Computed design of a nanobody against the flagellar protein FlgN

The target was the flagellar protein FlgN from Desulfobulbus sp., possibly a single domain of it, and the binder was a nanobody of 122 residues.

Target sequence: MTDVRQTMEDSLALYRQLKCAMDMIERKLPLLDVAATVRATGELERLHERILGMDRKLLQEIRPENVHALEGQMEIRRSLLTEILEQNRTLLPKLKSRLAGYRNELLKIRSGITSMRGYQHKMNPRGGRINTVN
Starting nanobody sequence: QVQLVESGGGLVQAGGSLRLSCAASGLTFPIIFVGWFRQAPGKEREFVAAIYSDGDTKYADSVKGRFTISRDNSKNTQYLQMNSLKPEDTAVYYCAAFVRLPRGFGGLLAYWGQGTQVTVSS

Every structure and every outcome described here was computed; none was measured. Residues were numbered sequentially along each chain, not by an antibody scheme.

The site on the target was mostly helical. Leucines, among them L58, L59, L81 and L85, supplied much of its greasy surface, with charged E71, R77 and R78 alongside, and a short loop, I62 to E65, formed one edge. In the starting model, the binder's F33, F47, A50 and Y52 lay against that loop, while R45 formed a salt bridge with the target's E71. The long CDR3 covered the helices: F98 met V67 and M74, F105 met H48 and L85, and L108 met L59, I62 and M74. Each variant below was built on the best design available at that point, called the running best.

With F98->L and L109->I adopted, both in CDR3, the target was predicted to be held more tightly, and this variant became the running best. L98 touched I62 and M74 only lightly, whereas F98 had packed against V67 and M74. I109 kept the contact with R78 and added L81. The smaller side chain at 98 may have let its neighbours settle, since R45 gained H68 and W112 gained V67, but the two mutations were not separated here.

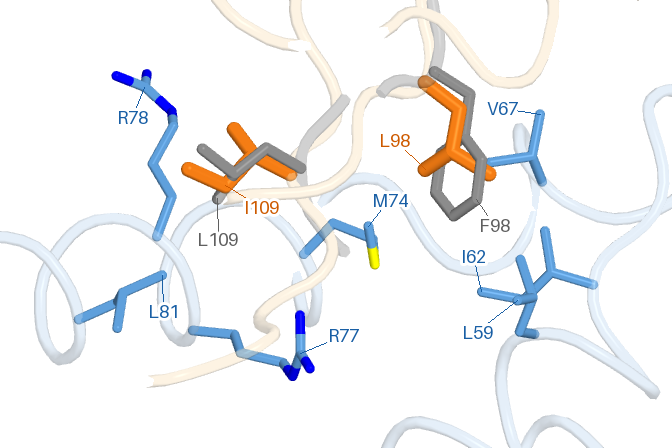
Close-up of F98->L and L109->I, with the old side chains in gray, the new ones in orange and target residues including I62, V67, M74, R78 and L81 in blue. The close-ups each come from a single predicted structure, whose polar contacts are dashed; the text goes by what most predictions agree on, which may be fewer bonds.

The next variant, L98->F, was flagged as probably looser than the running best, which was retained. The phenylalanine recovered its packing on V67 and M74, and L108 gained I62 and M74. However, F33 lost I62 and V67, and R45 lost H68. The larger ring possibly cost more around it than it gained, so leucine was the predicted preference at 98 in this setting.

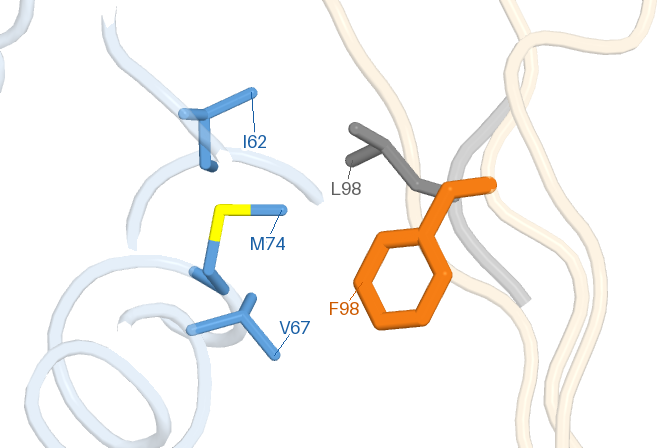
Close-up of L98->F beside target residues I62, V67 and M74.

The third variant carried one mutation, A110->W, and its predicted verdict was strongly destabilizing for binding; it was not carried forward. A110 had packed on M74, and W110 covered both V67 and M74. In exchange, Y111 lost R78 and W112 lost V67. The likely reason is size: a large side chain in place of a very small one appeared to displace its neighbours.

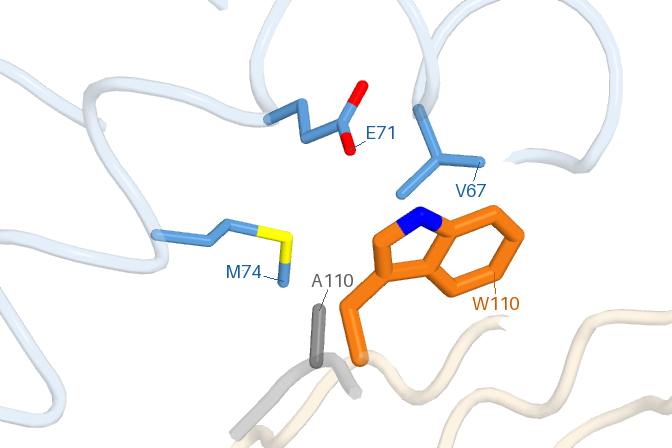
Close-up of A110->W beside target residues V67, E71 and M74.

With K58->N adopted in CDR2, the target was predicted to be held about equally tightly, and the running best stayed in place. K58 had formed a salt bridge with E65, and N58 replaced it with a hydrogen bond to the same residue. A polar partner for the acidic E65 was apparently enough, with no full charge required.

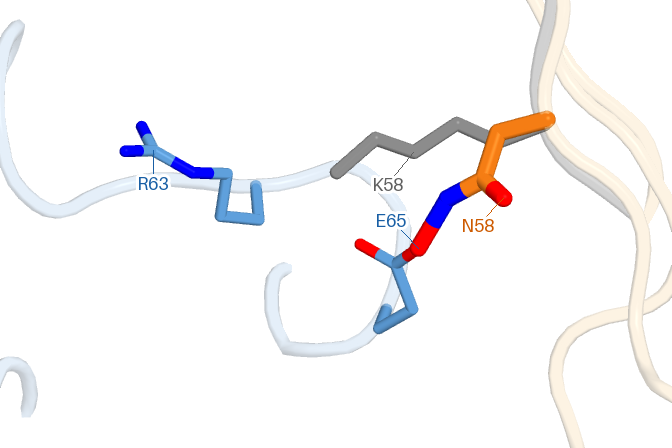
Close-up of K58->N beside target residues R63 and E65.

The pair Y52->A and R100->L was flagged as probably much looser than the running best, by prediction, and was set aside. Y52 had packed on P64, but A52 reached nothing steadily. R100 had only brushed R56 and L59, and L100 lost even that, while Y111 lost R78. Loss of the aromatic ring over P64 is a plausible cause, though the pair was not separated.

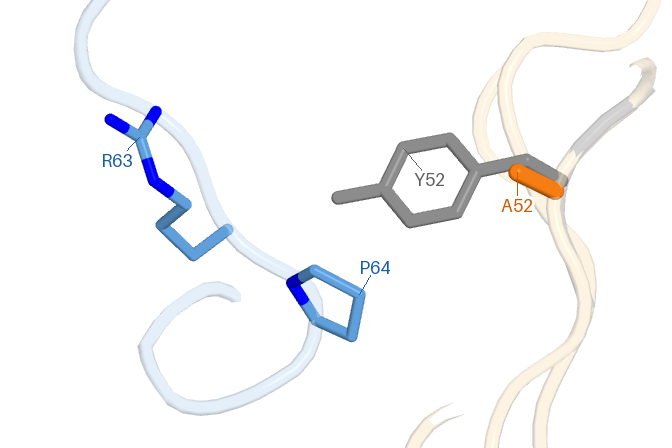
Close-up of Y52->A beside target residues R63 and P64.

The next variant carried I109->L, with a predicted verdict of stabilizing for binding, and it became the running best. This restored the starting residue at 109 while L98 was kept. I109 had packed on R78 and L81; L109 held both and added R77. The differently shaped leucine probably fitted this mixed surface of leucine and arginine better.

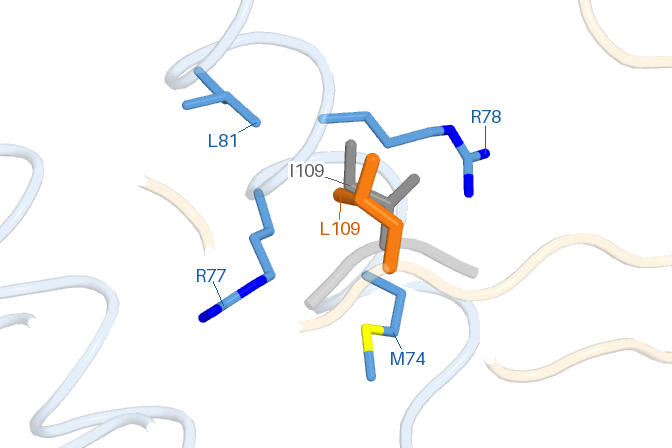
Close-up of I109->L beside target residues M74, R77, R78 and L81.

With L98->F and F105->G adopted, the target was predicted to be held much more weakly, so the running best was kept. F105 had packed on L18, H48, L81, I84 and L85, whereas G105 made only slight contact nearby. G107 also lost its backbone hydrogen bond to D55, and W112 lost V67 and M74. Removing a large hydrophobic side chain probably accounted for much of the damage, although L98->F had itself been unfavorable earlier.

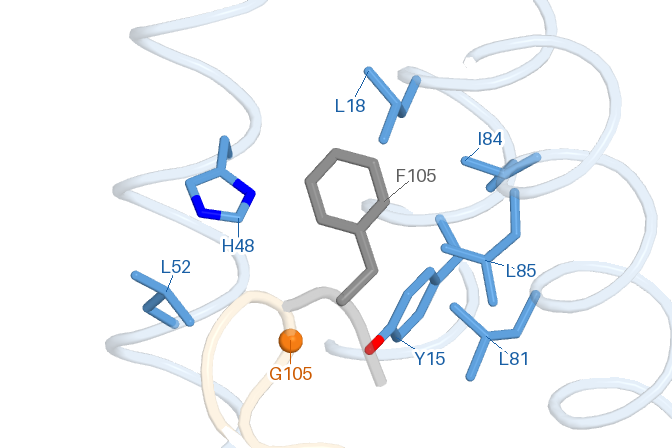
Close-up of F105->G beside target residues including L18, H48, L81, I84 and L85.

The pair F33->W and G104->R was flagged as probably looser than the running best, by prediction, and was not adopted. F33 had packed on I62, R63, P64 and V67, but W33 kept only P64 and V67. R104 packed on N131 and V133, near the end of the target chain, where G104 had grazed H48 and L52. R45 lost both its packing on H68 and its backbone hydrogen bond to it. The contacts did not show which mutation was responsible.

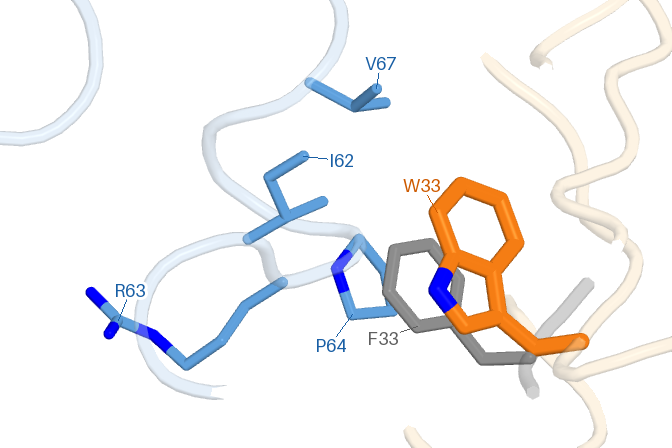
Close-up of F33->W beside target residues I62, R63, P64 and V67.

The next variant carried L108->Y, with a predicted verdict of destabilizing for binding, and the running best was unchanged. L108 had packed on L58 and L59 while its backbone bonded to R77. Y108 kept all of this, added packing on D55, I62, M74 and R77, and placed a side-chain hydrogen bond on the backbone of D55. G107 lost its own bond to D55. The longer contact list did not explain the poorer result.

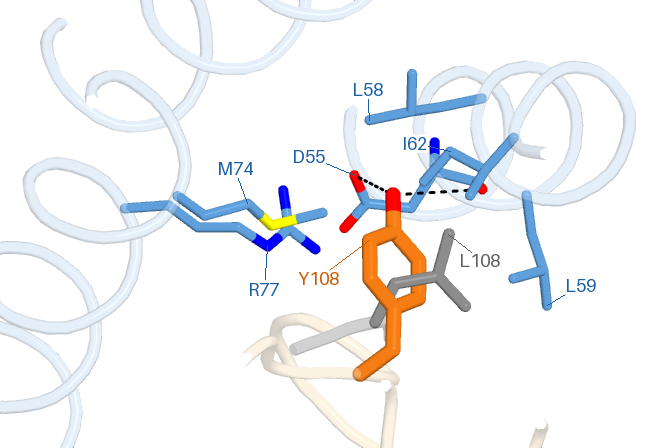
Close-up of L108->Y beside target residues D55, L58, L59, I62, M74 and R77.

With K58->M and G106->K adopted, the target was predicted to be held about equally tightly, and neither mutation was carried forward. M58 packed on P64 in place of the salt bridge with E65. K106 packed on L52 but gave up the backbone hydrogen bonds that G106 had made to Y15 and R77, and G107 lost its bond to D55. Gains and losses may have offset one another.

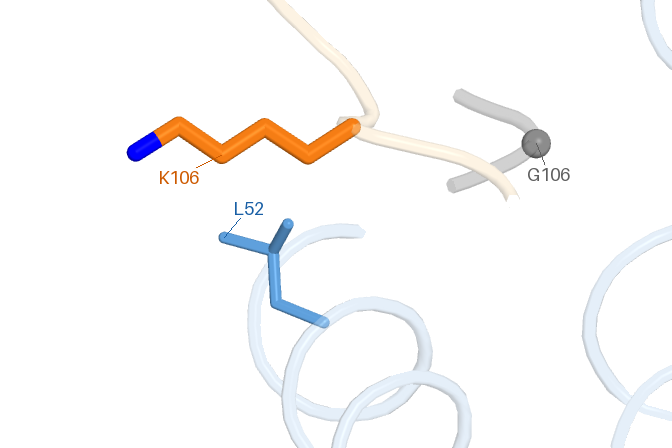
Close-up of G106->K beside target residue L52, with the old binder laid onto the new pose.

The pair G106->L and G107->L was flagged as probably much looser than the running best, by prediction, and was discarded. The glycine backbones had bonded to Y15 and R77 from position 106 and to D55 from position 107. All three bonds disappeared, and the leucines touched the target only slightly. Greasy side chains probably did not repay the lost polar contacts.

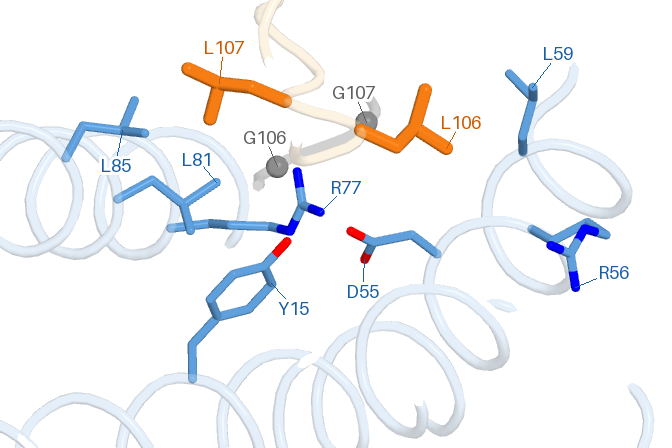
Close-up of G106->L and G107->L beside target residues including Y15, D55, L59 and R77.

The next variant carried Y111->V, with a predicted verdict of strongly destabilizing for binding, and the running best stood. Y111 had packed on R78, but V111 found no steady contact. The backbone bonds from A110 to R78 and from G107 to D55 also vanished, as did the packing of L109 on L81. Valine is probably too small, and lacks the aromatic ring, to cover the arginine.

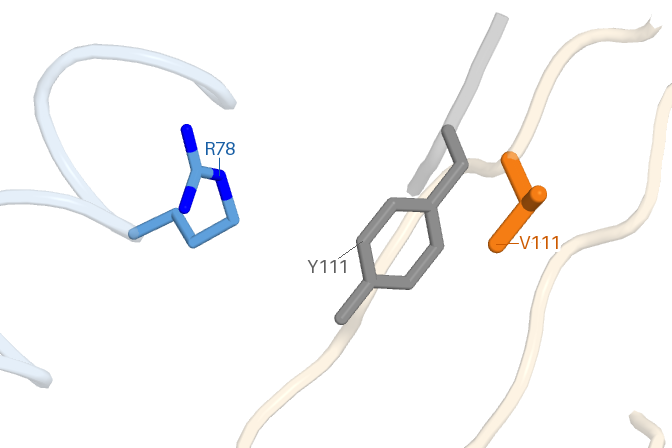
Close-up of Y111->V beside target residue R78.

With P30->I, L98->F and G104->R adopted, the target was predicted to be held more tightly, and this variant became the running best. I30, like P30, made no steady contact. F98 packed on I62, and R104 lay lightly against E49 and L52. F105 gained I51 and L108 gained D55, although G107 lost its bond to D55. Opposite charges on R104 and E49 may have helped, but the benefit could not be assigned to one mutation.

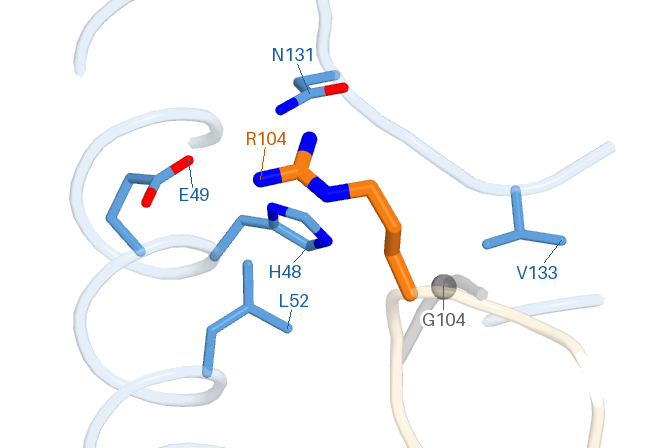
Close-up of G104->R beside target residues H48, E49, L52, N131 and V133.

The pair P102->R and G106->M was flagged as probably tighter than the running best, by prediction, and replaced it. R102 touched nothing steadily, as P102 had not. M106 packed on D55, R56 and L59, where G106 had made only light contact. F98 gained M74, R104 gained H48 and F105 gained L85. The long hydrophobic methionine plausibly contributed, though the pair was not separated.

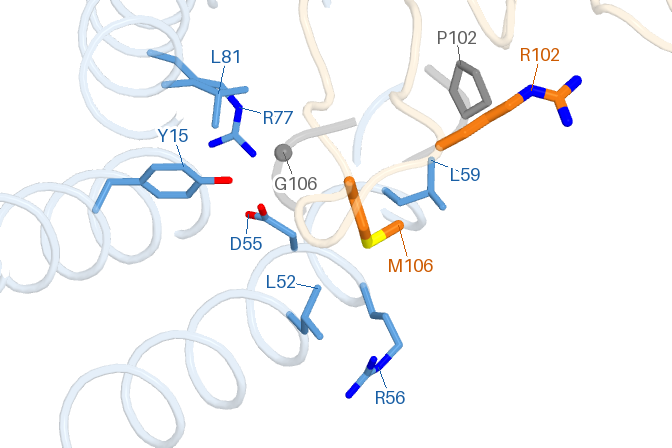
Close-up of G106->M and P102->R beside target residues including L52, D55, R56 and L59.

The next variant carried L108->I and Y111->H, with a predicted verdict of destabilizing for binding, and it was not carried forward. I108 lost L58 but kept D55, L59 and the backbone bond to R77, and H111 still packed on R78. Nearby, F105 lost I84 and L85, and R104 lost H48. These losses fit the result without showing which mutation caused them.

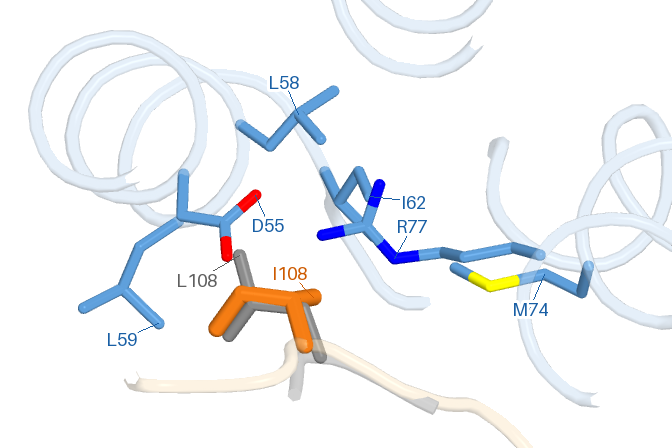
Close-up of L108->I beside target residues D55, L58, L59, I62, M74 and R77.

With F105->M adopted, the target was predicted to be held more weakly, and the running best was retained. F105 had packed on Y15, L18, H48, I51, L81, I84 and L85, but M105 packed only on H48 and L52. M106 also lost R56 and L59. Methionine is hydrophobic but not aromatic, and it probably could not replace the broad ring here.

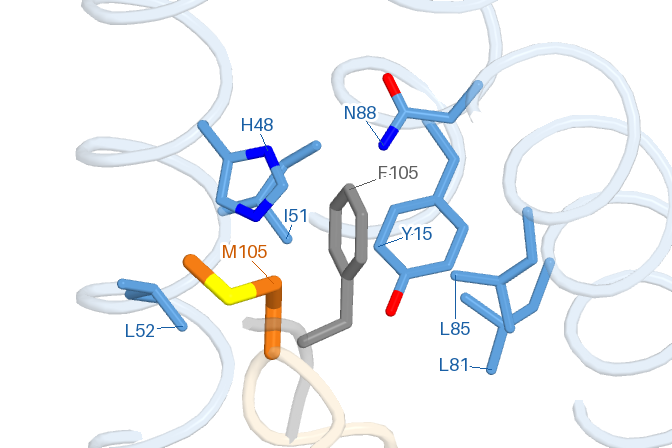
Close-up of F105->M beside target residues including Y15, H48, I51, L52, L81 and L85.

The trio Y52->R, R100->F and G107->N was flagged as probably much looser than the running best, by prediction, and was rejected. R52 lost the packing on P64, and F100 made no steady contact. N107 packed on L81 but lost the backbone bond to R77. Exchanging an aromatic ring for a charged chain over P64 may have contributed, but the three effects were not separated.

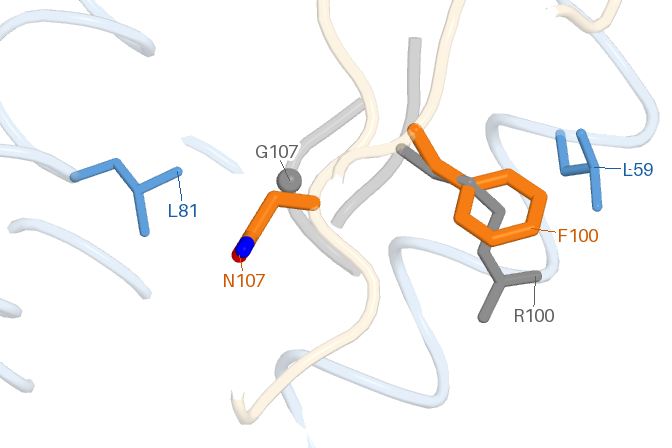
Close-up of G107->N and R100->F beside target residues L59 and L81.

The best design overall was therefore the variant that introduced R102 and M106. It differed from the start at only four positions, P30->I, P102->R, G104->R and G106->M, because positions 98 and 109 had returned to their original residues. It was predicted to bind far better than the start.

Final nanobody sequence: QVQLVESGGGLVQAGGSLRLSCAASGLTFIIIFVGWFRQAPGKEREFVAAIYSDGDTKYADSVKGRFTISRDNSKNTQYLQMNSLKPEDTAVYYCAAFVRLRRRFMGLLAYWGQGTQVTVSS

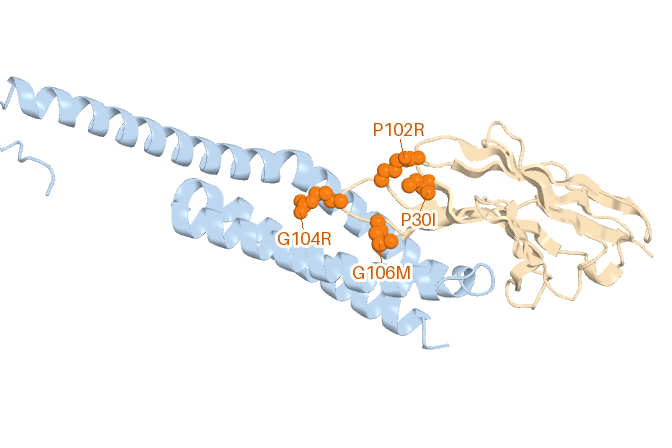
The whole final complex, with the target in pale blue, the binder in pale orange and the side chains that differ from the start as orange spheres.

For this target, the predictions favored a CDR3 that covers the leucine-rich helices with well-fitted hydrophobic side chains. Position 105 called for phenylalanine: methionine alone was worse, and glycine, tested with L98->F, was much worse. Leucine suited 108, where tyrosine was worse despite more contacts and isoleucine was worse in a pair. Leucine also surpassed isoleucine at 109 when L98 was present. Tyrosine at 111 covered R78 and should be kept, and 110 should stay small.

Other lessons are less certain. Tyrosine at 52, against P64, appeared important, but both variants that removed it carried other mutations. Glycine at 107 appeared valuable for its backbone bonding, with the same reservation. Position 106 accepted methionine or lysine in successful or neutral combinations, but not leucine paired with G107->L. Position 98 depended on its surroundings, and arginine at 104 appeared in both a weaker and a stronger combination. Position 58 was tolerant. The salt bridge from R45 to E71 and the packing of F37, F47 and A50 persisted in the final model but were never tested by mutation. The main things to avoid are bulk at 110, loss of the aromatic ring at 105 or 111, and the assumption that more contacts mean a better predicted binder.